# Changing a minibinder against phosphomevalonate dehydratase

The target was an archaeal phosphomevalonate dehydratase.

Target sequence: MAGRIIHPGNCKGPILYTEVPLLIYGGIDVSTGIILEEGHPLQGECIQDKILVFPRAKGSTVGSYTLLQVKANHQAPMAIINEHCEPIIATGVIMARIPCIDEIDIKRLKHANQLEIKEGNIMYC

Starting binder: DWRAAARRVEEAADRPLDDPLGIFREMWRVRFREMRRLRAAGDERGAREVEAEFRRILLRFYDRIMAARQ

Co-folded model of the target and the binder:
């Protein structure tokens, strides 16, 4: 399946999936990549080297800086797949060079364990 | 002073994007430095003005990137 390429990149790896919007600024520990957001289904999970799938980010006007920080600390996800990537987050993934595709019906991915992203195409593994 | 730096970042974003990461890093460096300074001085209104201006520039930068990828 394919969507809008926010930032290009090829990768293959394990999925980390949620249908709940994700708090970026203040919701992710930038030094460990661990999701801290209280009550979130993925709380305690590490985003490092995952293909991170969520519908959209929430609540953050400085989420782009958070993405830079996780990248600098070697804790960034391998790629991000969204239903909608809002402008602040999109700029952050471009700047941090994190592959990102949006306009994806993420429910089609909820049973996947691994994905491959190649030339803008998302493939089950 | 930060307004002049913000204007230079915005003007660079209006040109062909040879080094968007360099421009973006400069924008963040100026933003965090000035917001930290203003908050330390108790000037929350000034800090909000800095945040708003750099948010506007960031959104303009995003619009240009996305238009170029159409």

All structures and binding outcomes here were predicted by computation, and none was measured.

## Leucine 58 to proline, leucine 59 to asparagine, isoleucine 65 to glutamate

These changes fell in the binder's third helix, where both leucines rested against the target's Ile88, Leu59 also met Pro87, and Ile65 met Ile94. The predicted result was a regression from the starting design, which remained the current lead.

The mutant had no reliable binding pose. Proline disrupts helices and polar groups suit greasy surfaces poorly, so any of the changes could have hurt.

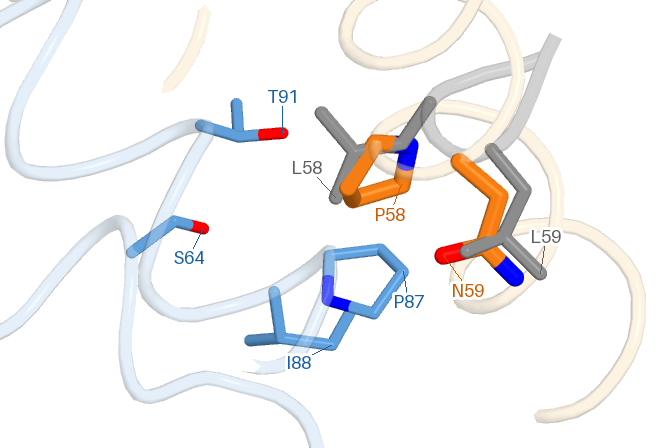
Leucine 58 to proline and leucine 59 to asparagine, with old side chains gray, new ones orange, and the target's Ser64, Pro87, Ile88 and Thr91 blue. Each close-up shows one of several predicted models, with close polar atoms joined by dashes; the text follows the consensus of the predictions, so the two can differ.

## Leucine 21 to phenylalanine, leucine 58 to methionine

Leu21, in the binder's second helix, grazed the target's Met95, while Leu58 lay against Ile88. On this prediction, the changes made binding about the same, and neither was kept.

Phe21 reached the target's Leu68, and Met58 touched Ile88 and Thr91. The binder's Arg69 gained contacts with His7 and Ile94, while its Met66 lost Arg4. Both replacements were still hydrophobic, which may explain the tolerance.

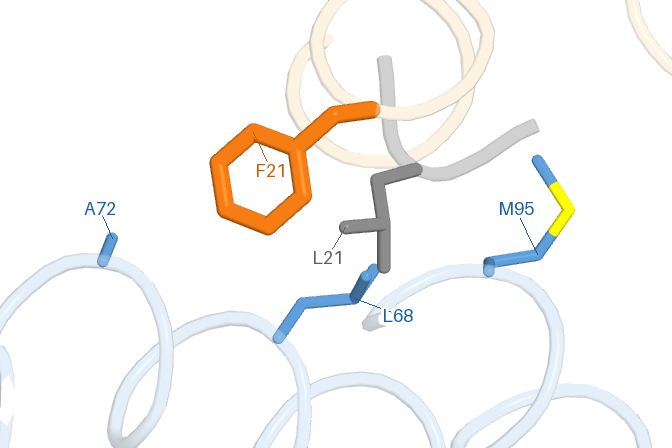
Leucine 21 to phenylalanine near the target's Leu68, Ala72 and Met95, with the old binder overlaid on the new pose.

## Phenylalanine 32 to tryptophan, arginine 69 to isoleucine

The binder's Phe32 leaned on the target's Tyr65, and Arg69, near the binder's end, hydrogen-bonded to the backbone of the target's Ile6. According to the prediction, this mutant bound worse than the current lead.

Its placement was uncertain. Isoleucine's side chain cannot form hydrogen bonds, and tryptophan may have crowded Tyr65.

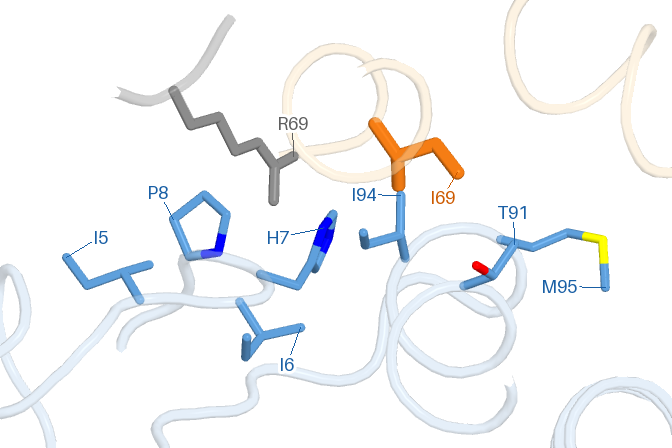
Arginine 69 to isoleucine, overlaid on the earlier pose near the target's Ile6, His7 and Ile94.

## Tryptophan 28 to phenylalanine, arginine 55 to lysine

The binder's Trp28 covered the target's Val62, Ser64 and Tyr65, while Arg55 brushed Thr61 and Ile88. The mutant's predicted association was on par with the current lead's, and it was set aside.

Phe28 retained only Tyr65, and Lys55 settled against Thr61. Keeping an aromatic ring and a positive charge may have preserved what mattered.

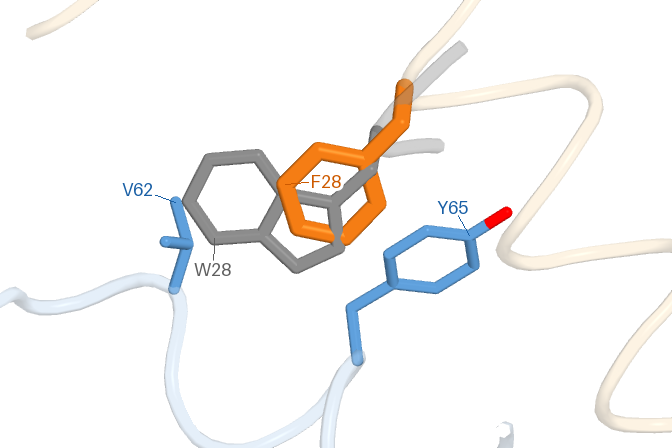
Tryptophan 28 to phenylalanine beside the target's Val62 and Tyr65, with the old binder overlaid on the new pose.

## Arginine 31 to lysine

The binder's Arg31 only skimmed the target's Thr61 and Val62. From what the model said, lysine likely had little effect on binding, and it was not adopted.

The mutant lacked a dependable pose, so this apparent tolerance deserved caution.

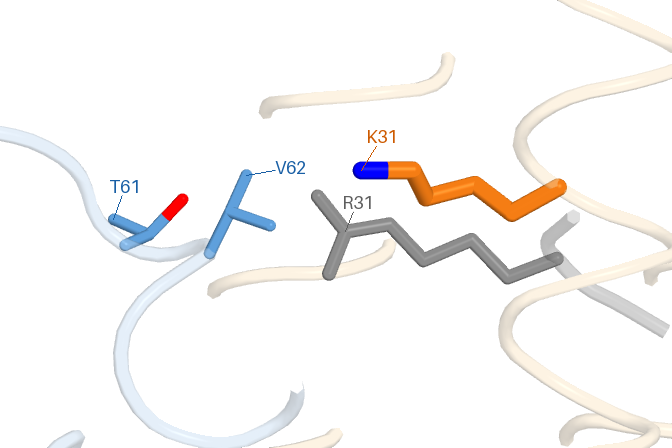
Arginine 31 to lysine near the target's Thr61 and Val62.

## Arginine 55 to lysine, alanine 67 to glutamate

Arg55 lightly touched the target's Thr61 and Ile88, whereas the binder's Ala67 had no consistent contact. The predicted result was an improvement, and this mutant became the current lead.

Lys55 again lay against Thr61, Glu67 stayed clear of the target, and the binder's Arg69 added a hydrogen bond to the target's His7. Both new contacts had appeared in mutants with no predicted gain, so they did not clearly explain this one.

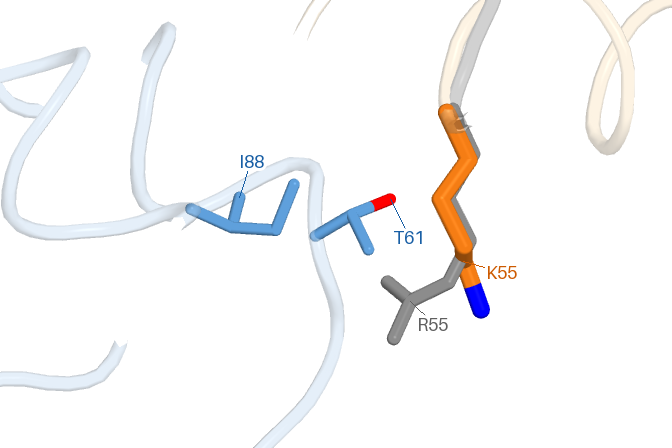
Arginine 55 to lysine beside the target's Thr61 and Ile88.

## Tryptophan 2 to tyrosine, tryptophan 28 to phenylalanine

Trp2, in the binder's first helix, had no regular target partner, while Trp28 now contacted the target's Val62 and Tyr65. On this prediction, the changes made binding weaker.

No trustworthy pose emerged. Phe28 had been tolerated earlier, so Tyr2 or the combination may have been responsible.

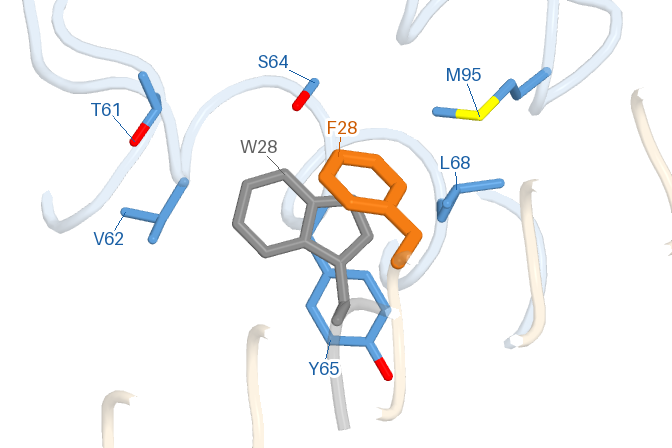
Tryptophan 28 to phenylalanine among the target's Val62, Ser64 and Tyr65.

## Phenylalanine 24 to tryptophan, methionine 66 to arginine

The binder's Phe24 nestled among the target's Leu68, Thr91 and Met95, and Met66 grazed Arg4, Ile5, Ile6 and Ile94. According to the prediction, this mutant bound worse than the current lead.

Trp24 kept the same partners, while Arg66 made no lasting contact. The larger ring may have fitted less well, or the new charge may have been unwelcome near the target's Arg4.

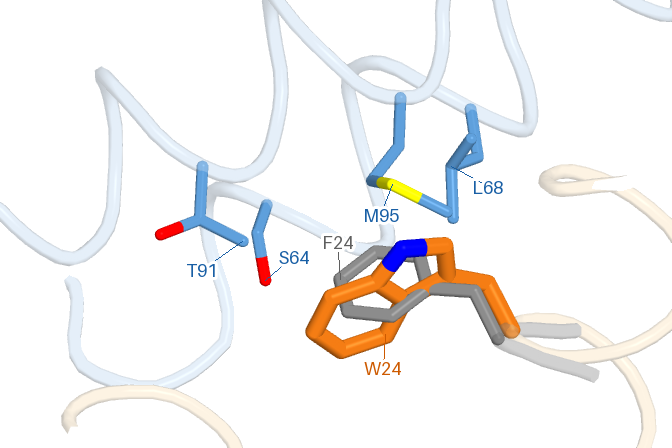
Phenylalanine 24 to tryptophan among the target's Ser64, Leu68, Thr91 and Met95.

## Leucine 21 to phenylalanine, tryptophan 28 to isoleucine

In the current lead, Leu21 rested on the target's Leu68, and Trp28 on Val62 and Tyr65. The mutant's association was predicted to be disfavored relative to that lead.

Its pose was unresolved. Since Phe21 had been tolerated before, suspicion fell on Ile28, which offered no flat ring to the target's Tyr65.

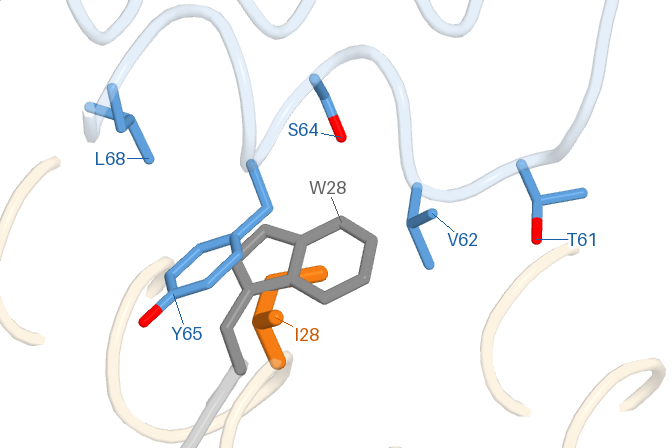
Tryptophan 28 to isoleucine near the target's Val62, Ser64 and Tyr65.

## Proline 20 to alanine, arginine 69 to leucine

The binder's Pro20 brushed the target's Met95, and Arg69 hydrogen-bonded to His7 and the Ile6 backbone. From what the model said, these changes likely diminished binding greatly.

The mutant could not be placed reliably. Leucine could not supply arginine's hydrogen bonds, though losing proline's rigidity may also have mattered.

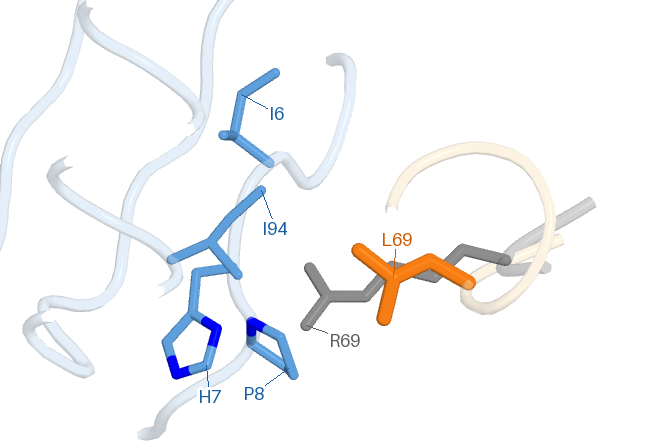
Arginine 69 to leucine, overlaid on the earlier pose near the target's Ile6, His7 and Ile94.

## Phenylalanine 32 to tryptophan, lysine 55 to phenylalanine

The binder's Phe32 touched the target's Val62 and Tyr65, with Lys55 against Thr61. The predicted result was a large regression from the current lead.

There was no convincing pose to inspect. Both changes added bulky rings near the same stretch of target helix, making crowding plausible.

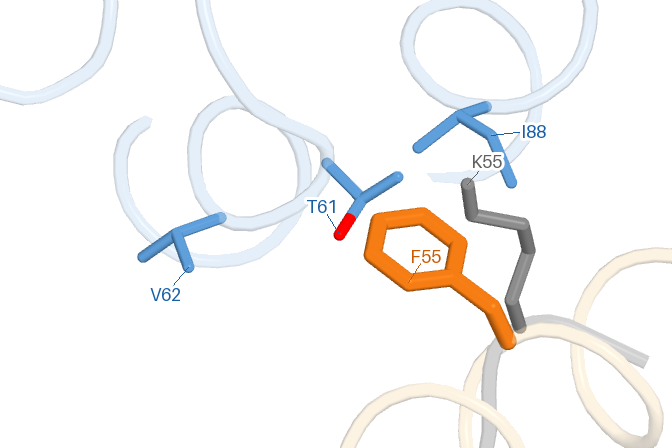
Lysine 55 to phenylalanine, overlaid on the earlier pose near the target's Thr61, Val62 and Ile88.

## Proline 20 to tryptophan, arginine 69 to histidine

Pro20 sat at the edge of the target's Met95, while Arg69 bonded to its Ile6 and His7. On this prediction, the changes made binding much weaker.

The pose was again uncertain. Histidine can form hydrogen bonds but may have been too short here, and Trp20 added considerable bulk.

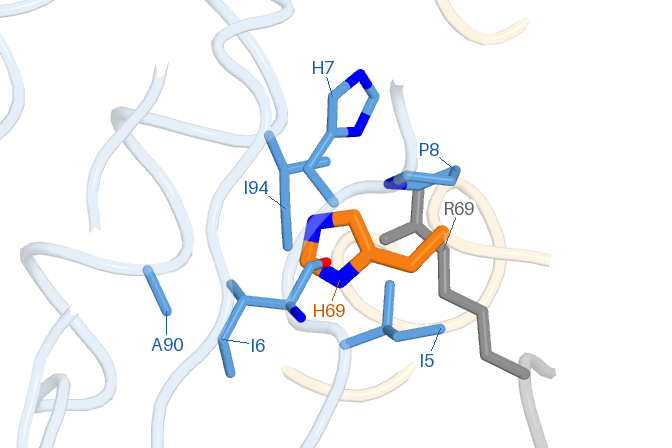
Arginine 69 to histidine, overlaid on the earlier pose near the target's Ile6, His7 and Ile94.

## Arginine 31 to phenylalanine, leucine 59 to valine, arginine 69 to tryptophan

The binder's Arg31 skimmed the target's Thr61 and Val62, Leu59 met Ile88, and Arg69 bonded to Ile6 and His7. According to the prediction, this mutant bound far worse than the current lead.

No dependable pose was found. Every replacement of Arg69 had accompanied a predicted loss, suggesting that its long, hydrogen-donating side chain mattered, although it was never changed alone.

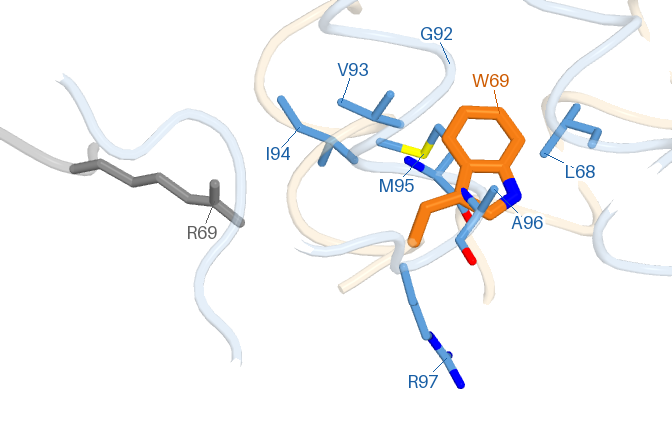
Arginine 69 to tryptophan, overlaid on the earlier pose, with the target's Ile94, Met95 and Arg97 among the residues drawn.

## Glutamate 26 to glutamine, tryptophan 28 to phenylalanine, alanine 47 to isoleucine

The binder's Glu26 and Ala47 had no consistent target contacts, while Trp28 lay against the target's Val62 and Tyr65. The mutant's predicted association was strongly favored, and it became the current lead.

Gln26 and Ile47 stayed off the interface, and Phe28 kept Tyr65. The binder's Phe24 gained Ser64 and Tyr65, and its Tyr62 gained Thr91, although Arg69 lost its bond to His7. The smaller ring may have let the helices seat more closely. Yet Phe28 had brought no predicted gain in earlier combinations, so the credit belonged to the set.

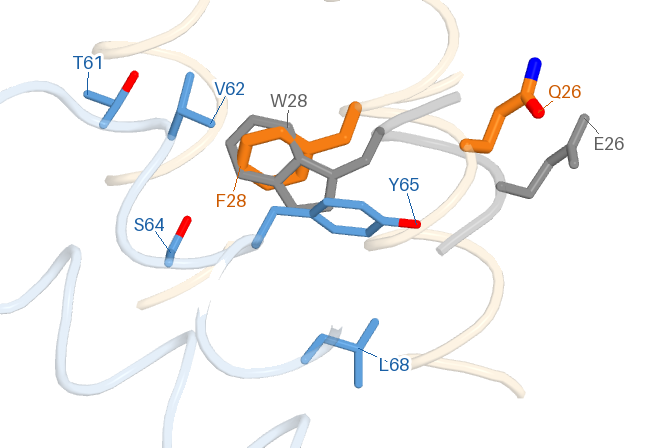
Tryptophan 28 to phenylalanine and glutamate 26 to glutamine, with the target's Val62, Ser64 and Tyr65.

## Glutamate 53 to alanine

Glu53, in the binder's third helix, had no regular contact with the target. From what the model said, alanine likely enhanced binding, and this mutant became the current lead.

Ala53 also stayed out of contact, but the binder's Phe28 gained the target's Ser64. The effect was presumably indirect, perhaps through alanine's preference for helices or the removal of a charge.

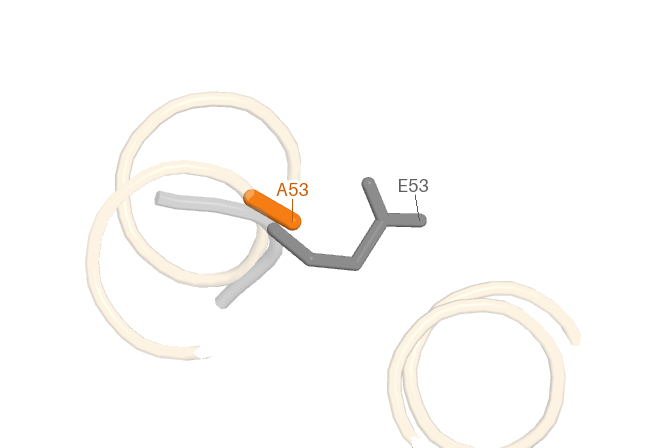
Glutamate 53 to alanine, with no target residue close enough to draw.

## Leucine 59 to phenylalanine, tyrosine 62 to valine

The binder's Leu59 rested on the target's Pro87 and Ile88, and Tyr62 spanned Pro87, Ala90 and Thr91. The predicted result was a large regression from the current lead.

Val62 kept tyrosine's partners, but the binder's Phe59 and Leu58 both lost Ile88, and its Pro20 lost Met95. New contacts with the target's Thr61 and Val62 apparently did not make up for the poorer hydrophobic coverage.

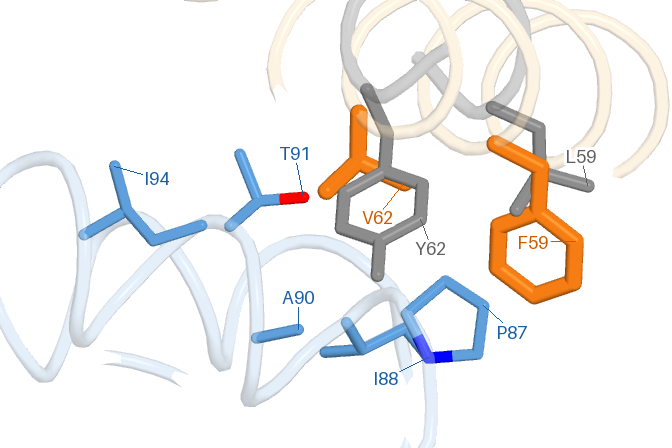
Tyrosine 62 to valine and leucine 59 to phenylalanine beside the target's Pro87, Ile88, Ala90 and Thr91.

## Phenylalanine 24 to serine

The binder's Phe24 now bridged two target helices, touching Ser64, Tyr65 and Leu68 on one and Thr91 and Met95 on the other. On this prediction, serine made binding much weaker.

Ser24 merely grazed Met95, and the binder shifted. Its Pro20 and Leu21 lost their contacts, while Phe28 reached the target's Leu68 and the Leu58 backbone hydrogen-bonded to Thr91. This single change suggested that the ring was an anchor that a small polar group could not replace.

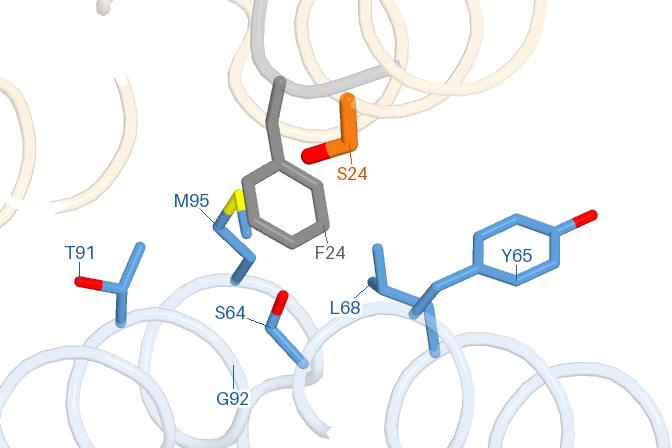
Phenylalanine 24 to serine among the target's Ser64, Tyr65, Leu68, Thr91 and Met95.

## Lysine 55 to tyrosine, leucine 59 to phenylalanine, phenylalanine 61 to lysine

The binder's Lys55 met the target's Thr61, Leu59 met Pro87 and Ile88, and Phe61 met Thr91 and Met95. According to the prediction, this mutant bound far worse than the current lead.

The binder took a different pose, with Tyr55 on the target's Ile94, Phe59 on Met95, and Lys61 without a steady partner. Adding bulk while swapping a hydrophobic contact for a charge probably undid the original fit.

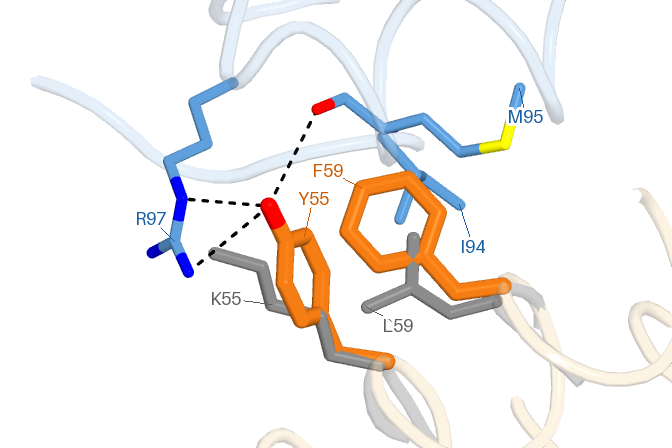
Lysine 55 to tyrosine and leucine 59 to phenylalanine near the target's Ile94, Met95 and Arg97, with the old binder overlaid on the new pose.

## The final design

The best design was the mutant that introduced glutamate 53 to alanine, also carrying Gln26, Phe28, Ile47, Lys55 and Glu67. It was predicted to bind far better than the start, with a confidently modelled interface.

Final binder: DWRAAARRVEEAADRPLDDPLGIFRQMFRVRFREMRRLRAAGDERGIREVEAAFKRILLRFYDRIMEARQ

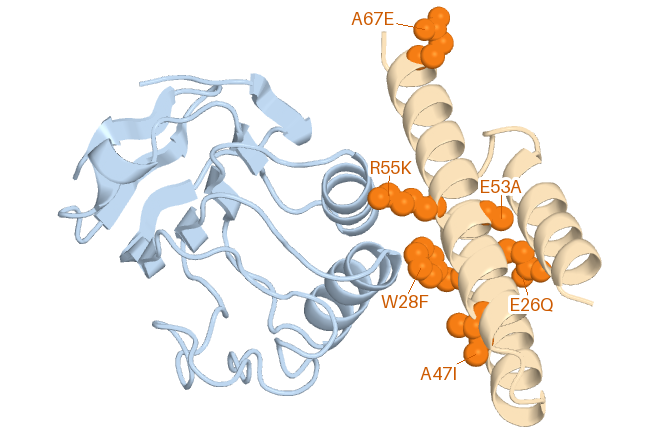
The final complex, with the target pale blue, the binder pale orange, and side chains that differ from the start as orange spheres.

## What this target wants

The predictions favored hydrophobic coverage of two target helices. The binder's Phe24 bridged them and had the clearest support as an anchor, with Pro20 and Leu21 alongside at the target's Met95. Binder phenylalanines 28 and 32 covered the target's Tyr65. On the other helix, the favored arrangement put Leu58 and Leu59 against the target's Ile88, Phe61 against Thr91 and Met95, and Tyr62 across Pro87, Ala90 and Thr91.

At the edges, the predictions favored long polar side chains: the binder's Arg69 bonding to the target's Ile6 backbone, and Lys55 beside Thr61, which also met the binder's Glu51 and Phe54. Positions outside the interface mattered too, as Ala53 showed.

The predictions disfavored serine at binder position 24 most directly. On the weaker evidence of combined changes, they also argued against replacing Arg69, enlarging the rings at 24 or 32, losing the ring at 28 or 62, placing aromatics at 55 or 59, and putting proline or polar residues into the third helix's hydrophobic face.